# Minibinder mutations at the surface of a bacterial GIN domain

The target is a bacterial protein annotated as a putative auto-transporter adhesin head GIN domain-containing protein; the sequence used may be just one domain of it. The binder is a 63-residue minibinder. All structures and effects described here are predicted, and none is measured.

Target sequence: MELVSDTTNKIEIVCGEKLFEDIEIAIKDGILSLDHHLTAKWSRNYSKIILRLHSKPFERINIRKPAKVFNSDVYKGNSFSLIDWGKFSEVDLTLNVEYCLIAMSSDNFGQFKIKGKAVSANLWGWGSANVRADSLITENCEVLHRGMGDVYVKAQNHLKVDMQFTGNIFYSGNPSEITIVQRLGTGNIYKLN

Starting binder: DMVRIILELSGPDIRIAKATAWRADGTPMAPPPVDNDYDFDAVPDDDLSDDDRDLRRRVRRYR

Predicted complex (target, then binder):
């Protein structure tokens, strides 16, 4: 059986049958994109698309509708990006990469938990999502925060912050440099003990 | 009822070589169409806020 047996280069997608009839799956240049066109009146009753990564994932995943995304094994690679345009996705990933980008749209209320390590991480929080990347050990971390959600990060060398609304940033680690690009609105940066 | 889709990947360019689909009871289904060469990069422009247009630009420049 080729289900989720962890030795193959596969991706598992689970969704409801009505979503399945309208699901769109595309890949180009290492970018996986998932979408569907069911109308808003269906959103109250839909399960999210569940995406399980069982092997080396794509360099970028482009999610246009709510999804639950997780990996079965630590992703080890040069780079990984996830761009979520869905409103309430659940993301739980463990990475071992040189570069990562996790980004979400301004209307996002999702939950993002990112673990592992990265040399350089970009966390672009545009909505009210809760972003827990305090178990992602980074050397350099950039946070662009234009929303109301809380963002938790860990940076060992450089933390770069651009804050534009009310959401807070909580950091751990002992970065030797913290750069505040701009600070608009009422959000604050707090060091965790 | 949930449906399970398995995408098998191949090659150094990471293409979808095979797609299979199954109902919850294990019966097979016709797999969904997959497109290996579609540029699915664009987000619909309708109703994008200025922040989301800026996010799209930043993502396109990233790398």
């Amino acid at each position: 059986m080729e289900l989720v047996s962890d030795t193959t280069n596969k991706i598992e997608i689970v969704c409801g049958e009505k979503l399945f009839e309208d699901i769109e799956i595309a890949i180009k240049d290492g970018i996986l994109s998932l979408d569907h066109h069911l109308t808003a009146k269906w959103s109250r009753n839909y399960s999210k698309i569940i995406l399980r990564l069982h092997s080396k994932p794509f360099e970028r995943i482009n999610i246009r509708k709510p999804a639950k995304v997780f990996n079965s094994d630590v992703y080890k690679g040069n780079s990984f990006s996830l761009i979520d345009w869905g409103k309430f996705s659940e993301v739980d990933l463990t990475l071992n990469v040189e570069y990562c980008l996790i980004a979400m749209s301004s209307d996002n209320f999702g939950q993002f938990k990112i673990k592992g390590k990265a040399v350089s991480a970009n966390l672009w929080g545009w909505g009210s999502a809760n972003v827990r990347a305090d178990s992602l050990i980074t050397e350099n971390c950039e946070v662009l925060h234009r929303g109301m959600g809380d963002v938790y990060v860990k940076a060992q060398n450089h933390l770069k912050v651009d804050m534009q609304f009310t959401g807070n940033i909580f950091y751990s680690g002992n970065p030797s440099e913290i750069t505040i690009v701009q600070r608009l609105g009422t959000g604050n940066i707090y060091k965790l003990n | 009822d949930m449906v399970r889709i398995i995408l098998e990947l191949s090659g150094p360019d990471i293409r979808i070589a095979k797609a299979t689909a199954w109902r919850a009871d294990g019966t097979p289904m016709a797999p969904p169409p997959v497109d290996n060469d579609y540029d699915f990069d664009a987000v619909p422009d309708d109703d994008l806020s200025d922040d989301d247009r800026d996010l799209r630009r930043r993502v396109r420049r990233y790398r």

The site has three parts. The binder's first strand pairs with target residues Ile11 to Cys15, its long loop runs along target Ile25 to Ile27, and its helix lies against target Trp85, Trp124 and Trp126. Each trial applies mutations to the baseline, the best design up to that point.

## The helix and the loop preceding it

In trial 1, with Arg4Ile + Leu55Met, predicted binding comes out about equal to the starting design's. Ile4 touches target Glu12, as the arginine does. Met55 keeps the leucine's contacts with target Trp85 and Trp126 and extends to Ala103, Met104 and Ser105, without evident benefit. The baseline stands.

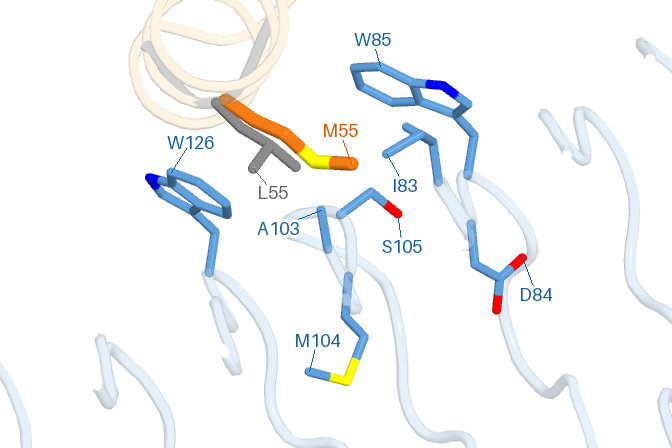
Leu55Met near target Trp85, Met104 and Trp126, with the old side chain gray, the new one orange and target residues blue. The close-ups each come from a single predicted structure, whose polar contacts are dashed; the text goes by what most predictions agree on, which may be fewer bonds.

In trial 2, the Phe40Pro + Asp54Glu variant is expected to keep the baseline's affinity, and is not adopted. Pro40 trades the phenylalanine's contacts around target Ala26 and Leu34 for Lys28 and Ile31, adding backbone hydrogen bonds to Asn62 and Arg64. Glu54 loses the salt bridge to target Arg146. Gains and losses may cancel.

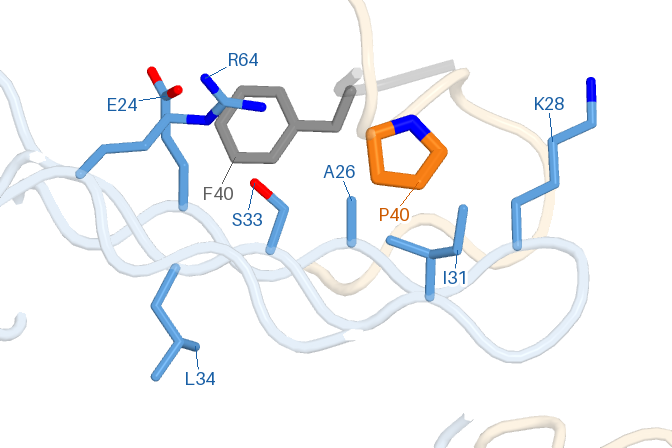
Phe40Pro near target Ala26, Lys28, Ile31 and Arg64.

In trial 3, for Asp51Glu + Asp54Gln + Leu55Tyr + Arg63Met, the computed strength of binding stays about level, so the baseline holds. Tyr55 spreads to target Ile83 and Trp124 and hydrogen-bonds to the Met104 backbone. However, Glu51 and Gln54 give up salt bridges to target Arg146 for hydrogen bonds, to Ser106 and Arg146 respectively. Met63 removes both an attraction to target Glu59 and a likely repulsion from Arg60.

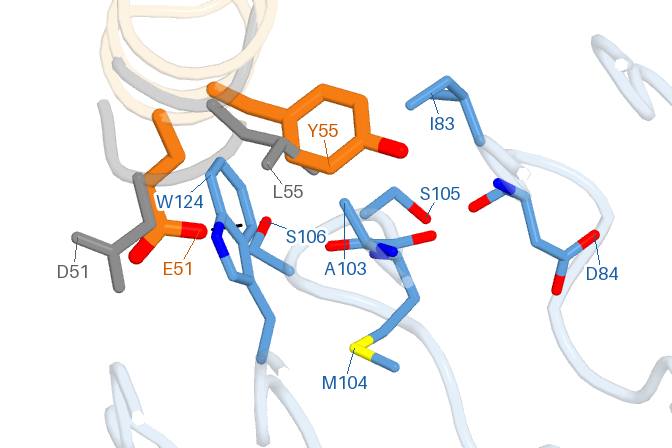
Leu55Tyr and Asp51Glu near target Ile83, Met104, Ser106 and Trp124.

## The paired strand and neighboring loops

In trial 4, Asp1Glu + Leu9Pro makes the design a stronger predicted binder, and both mutations enter the baseline. Glu1 retains the backbone hydrogen bond to target Glu17. Pro9, lacking an amide hydrogen, loses the one to target Asn9 and leaves Ile11, but still rests against Asn9 and Phe58. Its ring may stiffen the strand's exit in a useful shape, though its effect is not isolated.

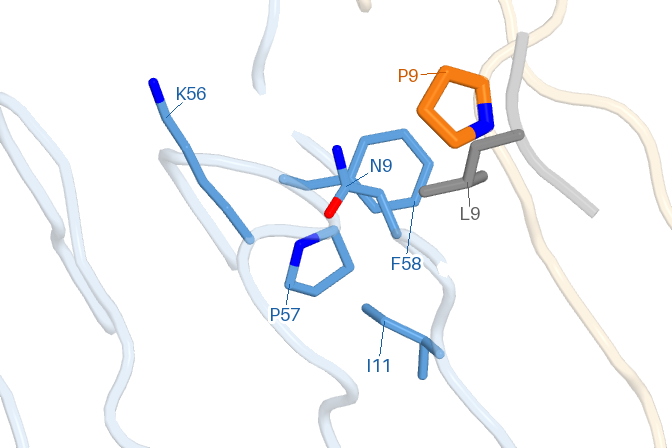
Leu9Pro near target Asn9, Ile11, Pro57 and Phe58.

In trial 5, for modelled binding, Leu7Glu + Arg23Lys + Asn36Trp + Asp39Trp is very harmful and is discarded. No reliable bound arrangement emerges, so new contacts cannot be read. In the baseline, binder Leu7 nestles among target Ile13, Ile25 and Leu32, where burying a carboxylate would plausibly be costly. Binder Arg23's salt bridge to target Glu17 is also at stake, whereas binder Asn36 and Asp39 only graze the target.

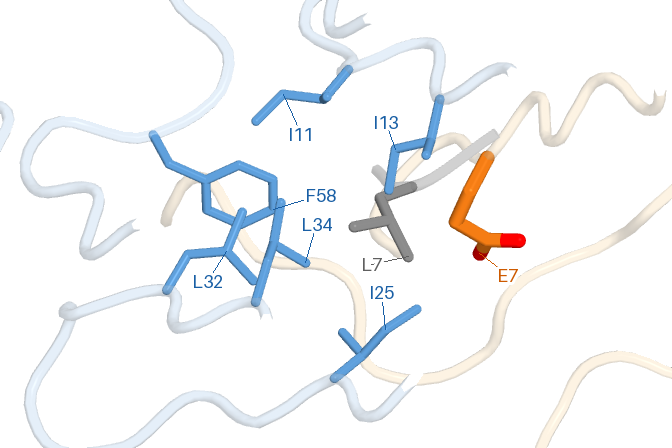
Leu7Glu near target Ile13, Ile25 and Leu32, with the variant laid onto the earlier design's pose.

In trial 6, Ile6Val + Ser10Gly + Ile14Gly + Val34Phe appears to boost computed binding, and all four are carried forward. The mutated residues themselves lose contact: Val6 leaves target Glu12, Gly14 largely leaves Phe58, and Phe34 keeps Ile25 but not Ile27. Position 10 has no lasting contact either way. Binder Leu7 and Ile16 newly reach target Ile11 and Leu32, respectively, so the glycines may let the chain settle more closely.

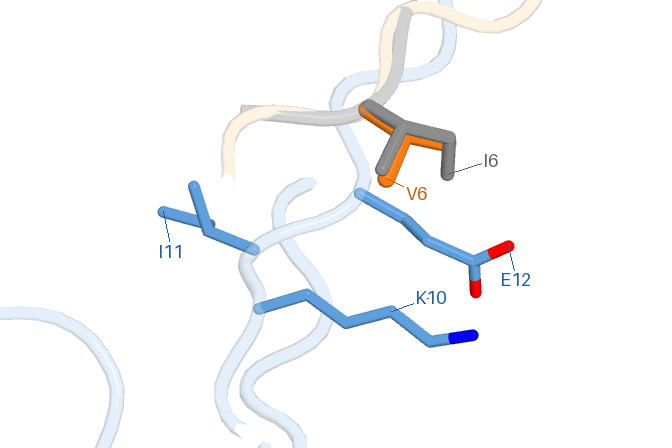
Ile6Val near target Lys10, Ile11 and Glu12.

In trial 7, with Pro9Val + Arg15His, predicted binding comes out much weaker, and the baseline stays. Val9 restores the backbone hydrogen bond to target Asn9 and the contact with Ile11, but loses Pro57. Binder position 15 is marginal to the interface before and after. The result suggests that proline's shape may matter more than that bond.

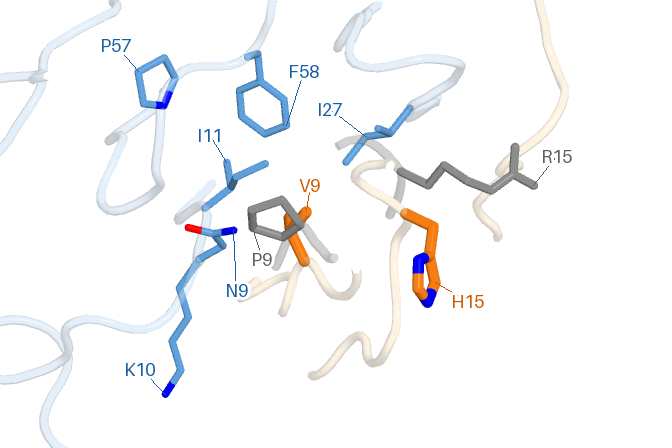
Pro9Val and Arg15His near target Asn9, Ile27, Pro57 and Phe58.

## The strand and the helix face

In trial 8, the Met2Gln + Asp52Thr + Asp54Trp + Arg58Ile variant is expected to lose affinity and is set aside. Gln2 keeps target Val14 but loses Cys15, and Thr52 keeps Trp85 but forfeits hydrogen bonds to Ser106. Trp54 exchanges the salt bridge to target Arg146 for contact with Leu144, which Ile58 abandons. Any of these changes could contribute.

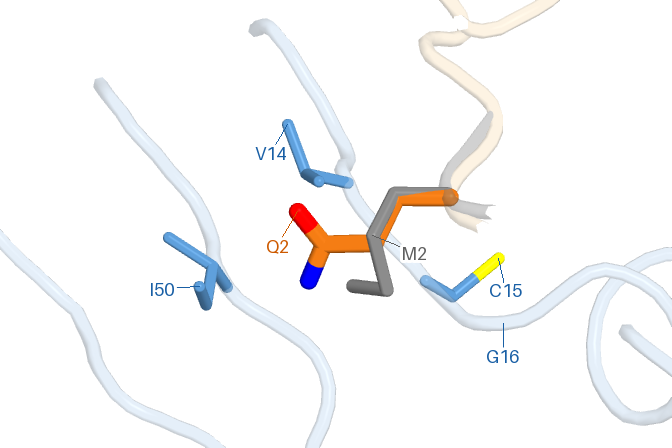
Met2Gln near target Val14, Cys15 and Gly16.

In trial 9, for Leu7Ile + Asp41Arg, the modelled strength of binding shrinks sharply, and neither mutation is kept. Binder Leu7 reaches target Ile11, Ile13, Ile25, Leu32 and Phe58, whereas the Ile7 side chain retains only Ile25. Branching next to the backbone seems to suit this pocket poorly. Arg41 also loses the aspartate's hydrogen bond to target Asn62 and salt bridge to Arg64, a second possible cause.

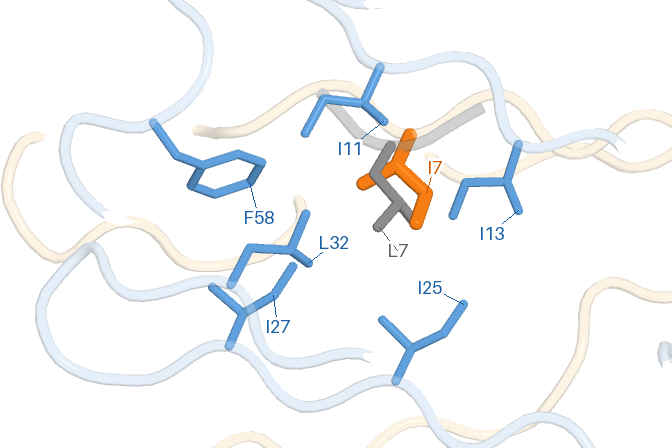
Leu7Ile near target Ile11, Ile13, Ile25, Leu32 and Phe58.

In trial 10, Val3Trp + Arg15Phe leaves a far weaker predicted binder, so the baseline is unchanged. Trp3 still meets target Glu17 and Phe20 but loses side-chain contact with Cys15, and binder Glu1 loses its backbone bond to Glu17. The bulky ring may unseat the start of the strand. Phe15 finds target Asp29 and Gly30, while adjacent binder Ile16 loses Ile27 and Leu32.

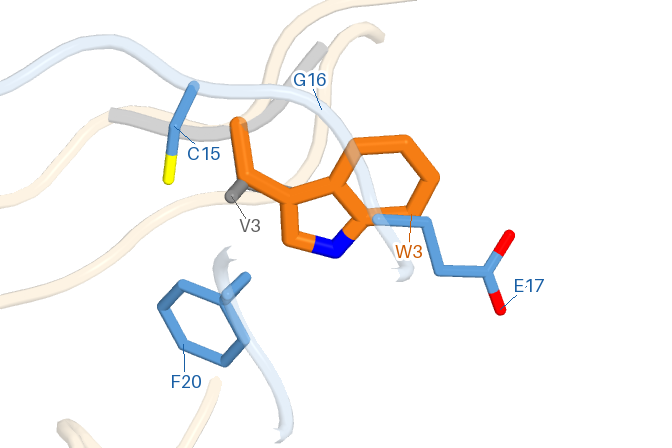
Val3Trp near target Cys15, Glu17 and Phe20.

In trial 11, for computed binding, Val3Trp + Leu7Lys + Leu55Ala + Arg58Lys is severely detrimental and is dropped. The model cannot place this variant with any certainty. Lys7 would put a charge into the hydrophobic pocket, and Ala55 would shorten the side chain lying against target Trp85 and Trp126. Trp3 recurs and Arg58's contacts with target Trp124 and Leu144 are also at risk, so no single cause can be assigned.

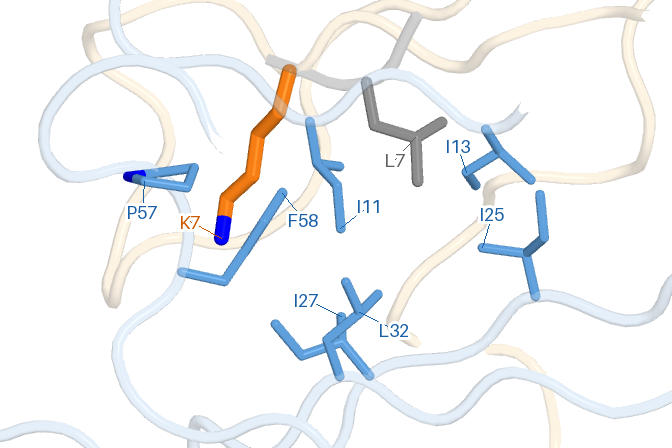
Leu7Lys near target Ile11, Ile13, Ile25 and Phe58, with the variant laid onto the earlier design's pose.

In trial 12, Leu7Phe + Ala21Ser + Asp51Asn + Tyr62Phe appears to compromise predicted binding and is not retained. Phe7 keeps target Ile11, Ile13 and Ile25 but misses Leu32 and Phe58, suggesting a poorer fit for the flat ring. Ser21 loosens the alanine's contact with target Phe20. Asn51 and Phe62 preserve their predecessors' contacts, and Phe62 adds target Asn122.

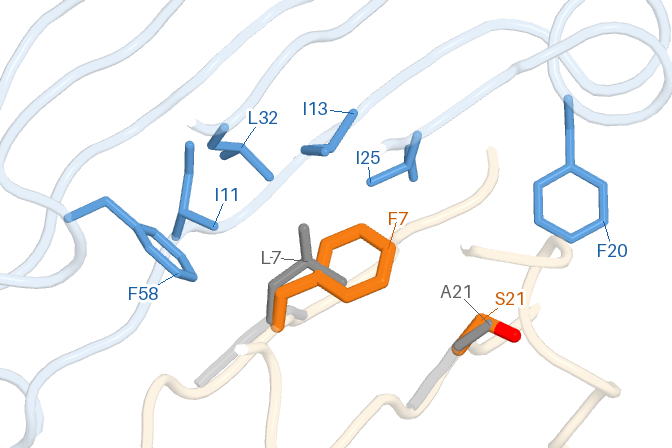
Leu7Phe and Ala21Ser near target Ile13, Phe20, Ile25 and Leu32.

## The loops and flanking contacts

In trial 13, with Arg15Ala + Asp35Tyr, modelled binding comes out weaker, and the baseline stands. Tyr35 maintains the backbone hydrogen bonds to target Ile25 and Ile27, and Ala15, like the arginine, only brushes the target. The contacts do not explain the decline.

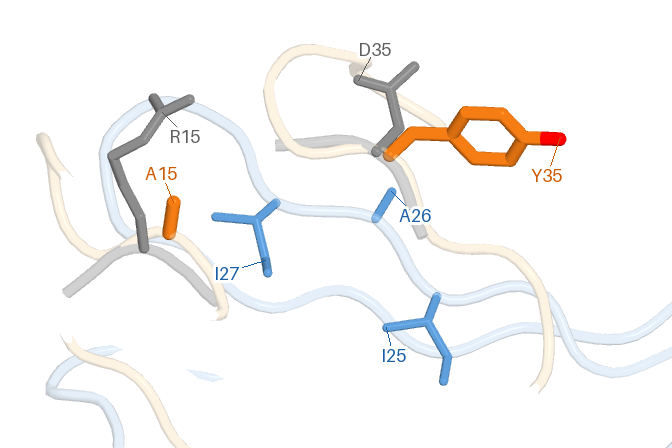
Asp35Tyr and Arg15Ala near target Ile25, Ala26 and Ile27.

In trial 14, the Ile5Tyr + Leu48Lys variant is expected to lose much of its affinity and is rejected. Tyr5 keeps target Phe20 and exchanges Ile23 for Ile13 and Ile25, while binder Leu7 loses side-chain contact with Ile11, Ile13 and Leu32. The larger ring may crowd its neighbor out of the pocket. Lys48 gives up only a faint contact with target Trp85.

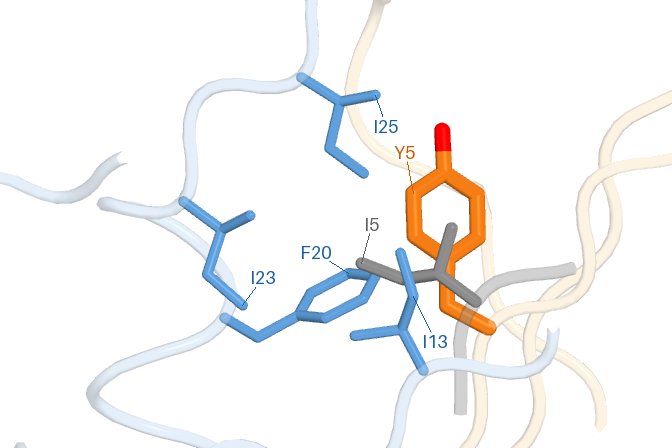
Ile5Tyr near target Ile13, Phe20, Ile23 and Ile25.

In trial 15, for Ile16Pro + Asp41Glu + Arg58Tyr + Arg63Lys, the predicted strength of binding falls steeply, leaving the baseline in place. Tyr58 adds target Trp126 and replaces a like-charge approach to Arg146 with a hydrogen bond. Against this, Pro16 loses target Leu32 and Phe58, Glu41 loses the polar links to Asn62 and Arg64, and Lys63 drifts from an already slight contact. These losses may outweigh any local gain.

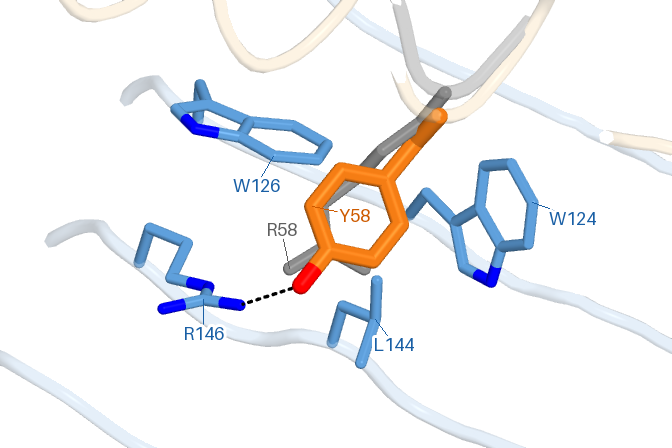
Arg58Tyr near target Trp124, Trp126, Leu144 and Arg146.

In trial 16, Asn36Tyr + Asp52Val yields a stronger predicted binder and becomes the baseline. Tyr36 lies against target Ile27, as the asparagine does. Val52 keeps target Trp85 and sheds both the hydrogen bonds to Ser106 and a like-charge approach to Asp107. A nonpolar group may suit the tryptophan better. Thr52 makes the same trade in trial 8, which fares worse, so charge relief does not guarantee a gain, and Tyr36 may contribute.

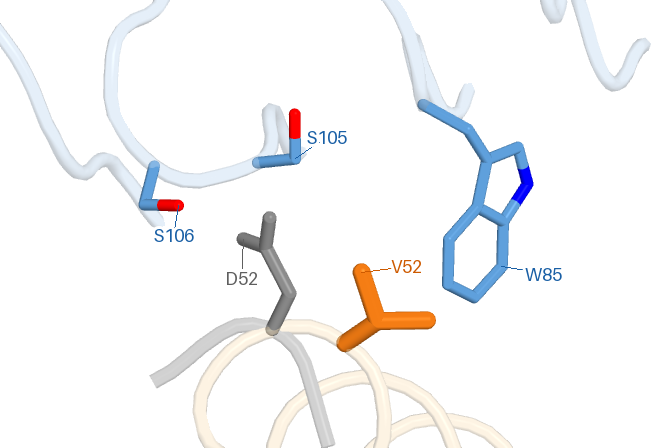
Asp52Val near target Trp85, Ser105 and Ser106.

In trial 17, for computed binding, Leu7Val + Pro9Asn is harmful, and the baseline is kept. The shorter Val7 retains target Ile11 but loses Ile13. Asn9 in the binder hydrogen-bonds to the backbones of target Asn9 and Pro57, replacing proline's nonpolar contacts with both. As in trial 7, added hydrogen bonding does not appear to compensate.

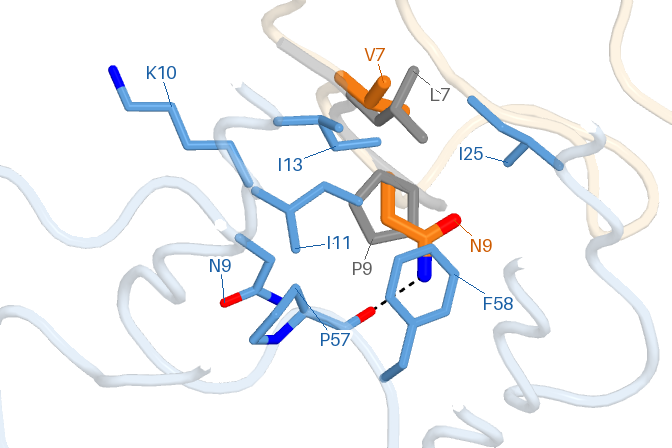
Pro9Asn and Leu7Val near target Asn9, Ile11, Ile13 and Pro57.

## The assembled interface

The best design is that of trial 16, carrying Asp1Glu + Ile6Val + Leu9Pro + Ser10Gly + Ile14Gly + Val34Phe + Asn36Tyr + Asp52Val. It is predicted to bind far better than the starting design, and its interface is modelled with confidence.

Final binder: EMVRIVLEPGGPDGRIAKATAWRADGTPMAPPPFDYDYDFDAVPDDDLSDDVRDLRRRVRRYR

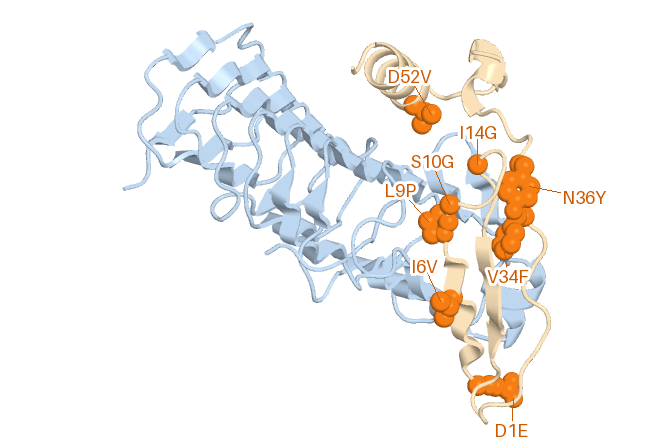
The final complex, with the target pale blue, the binder pale orange and side chains that differ from the start as orange spheres.

Mutations always come in groups here, so preferences at single positions are inferences. The predictions favor a binder strand paired with target Ile11 to Cys15, presenting aliphatic Val3, Ile5 and Leu7 to the surface formed by target Ile11, Ile13 and Phe20. Leucine is the clearest preference: every variant with a charged, aromatic or beta-branched residue at binder position 7 fares worse. They also favor binder Pro9 against target Pro57 and Phe58, with glycines tolerated at binder positions 10 and 14.

In the binder's loops, the favored design keeps Ile16 and aromatic Phe34 and Tyr36 beside target Ile27, backbone pairing through Asp35, and Arg23 opposite target Glu17. On its helix, nonpolar Val52 and Leu55 cover target Trp85, Arg58 and Tyr62 meet target Trp124, and Asp54 pairs with target Arg146. Larger residues at position 55 bring no evident gain. The predictions argue against large aromatics at binder positions 3 and 5, and suggest caution in replacing binder Arg15, Asp41 or Arg58, since every variant that does so falls behind.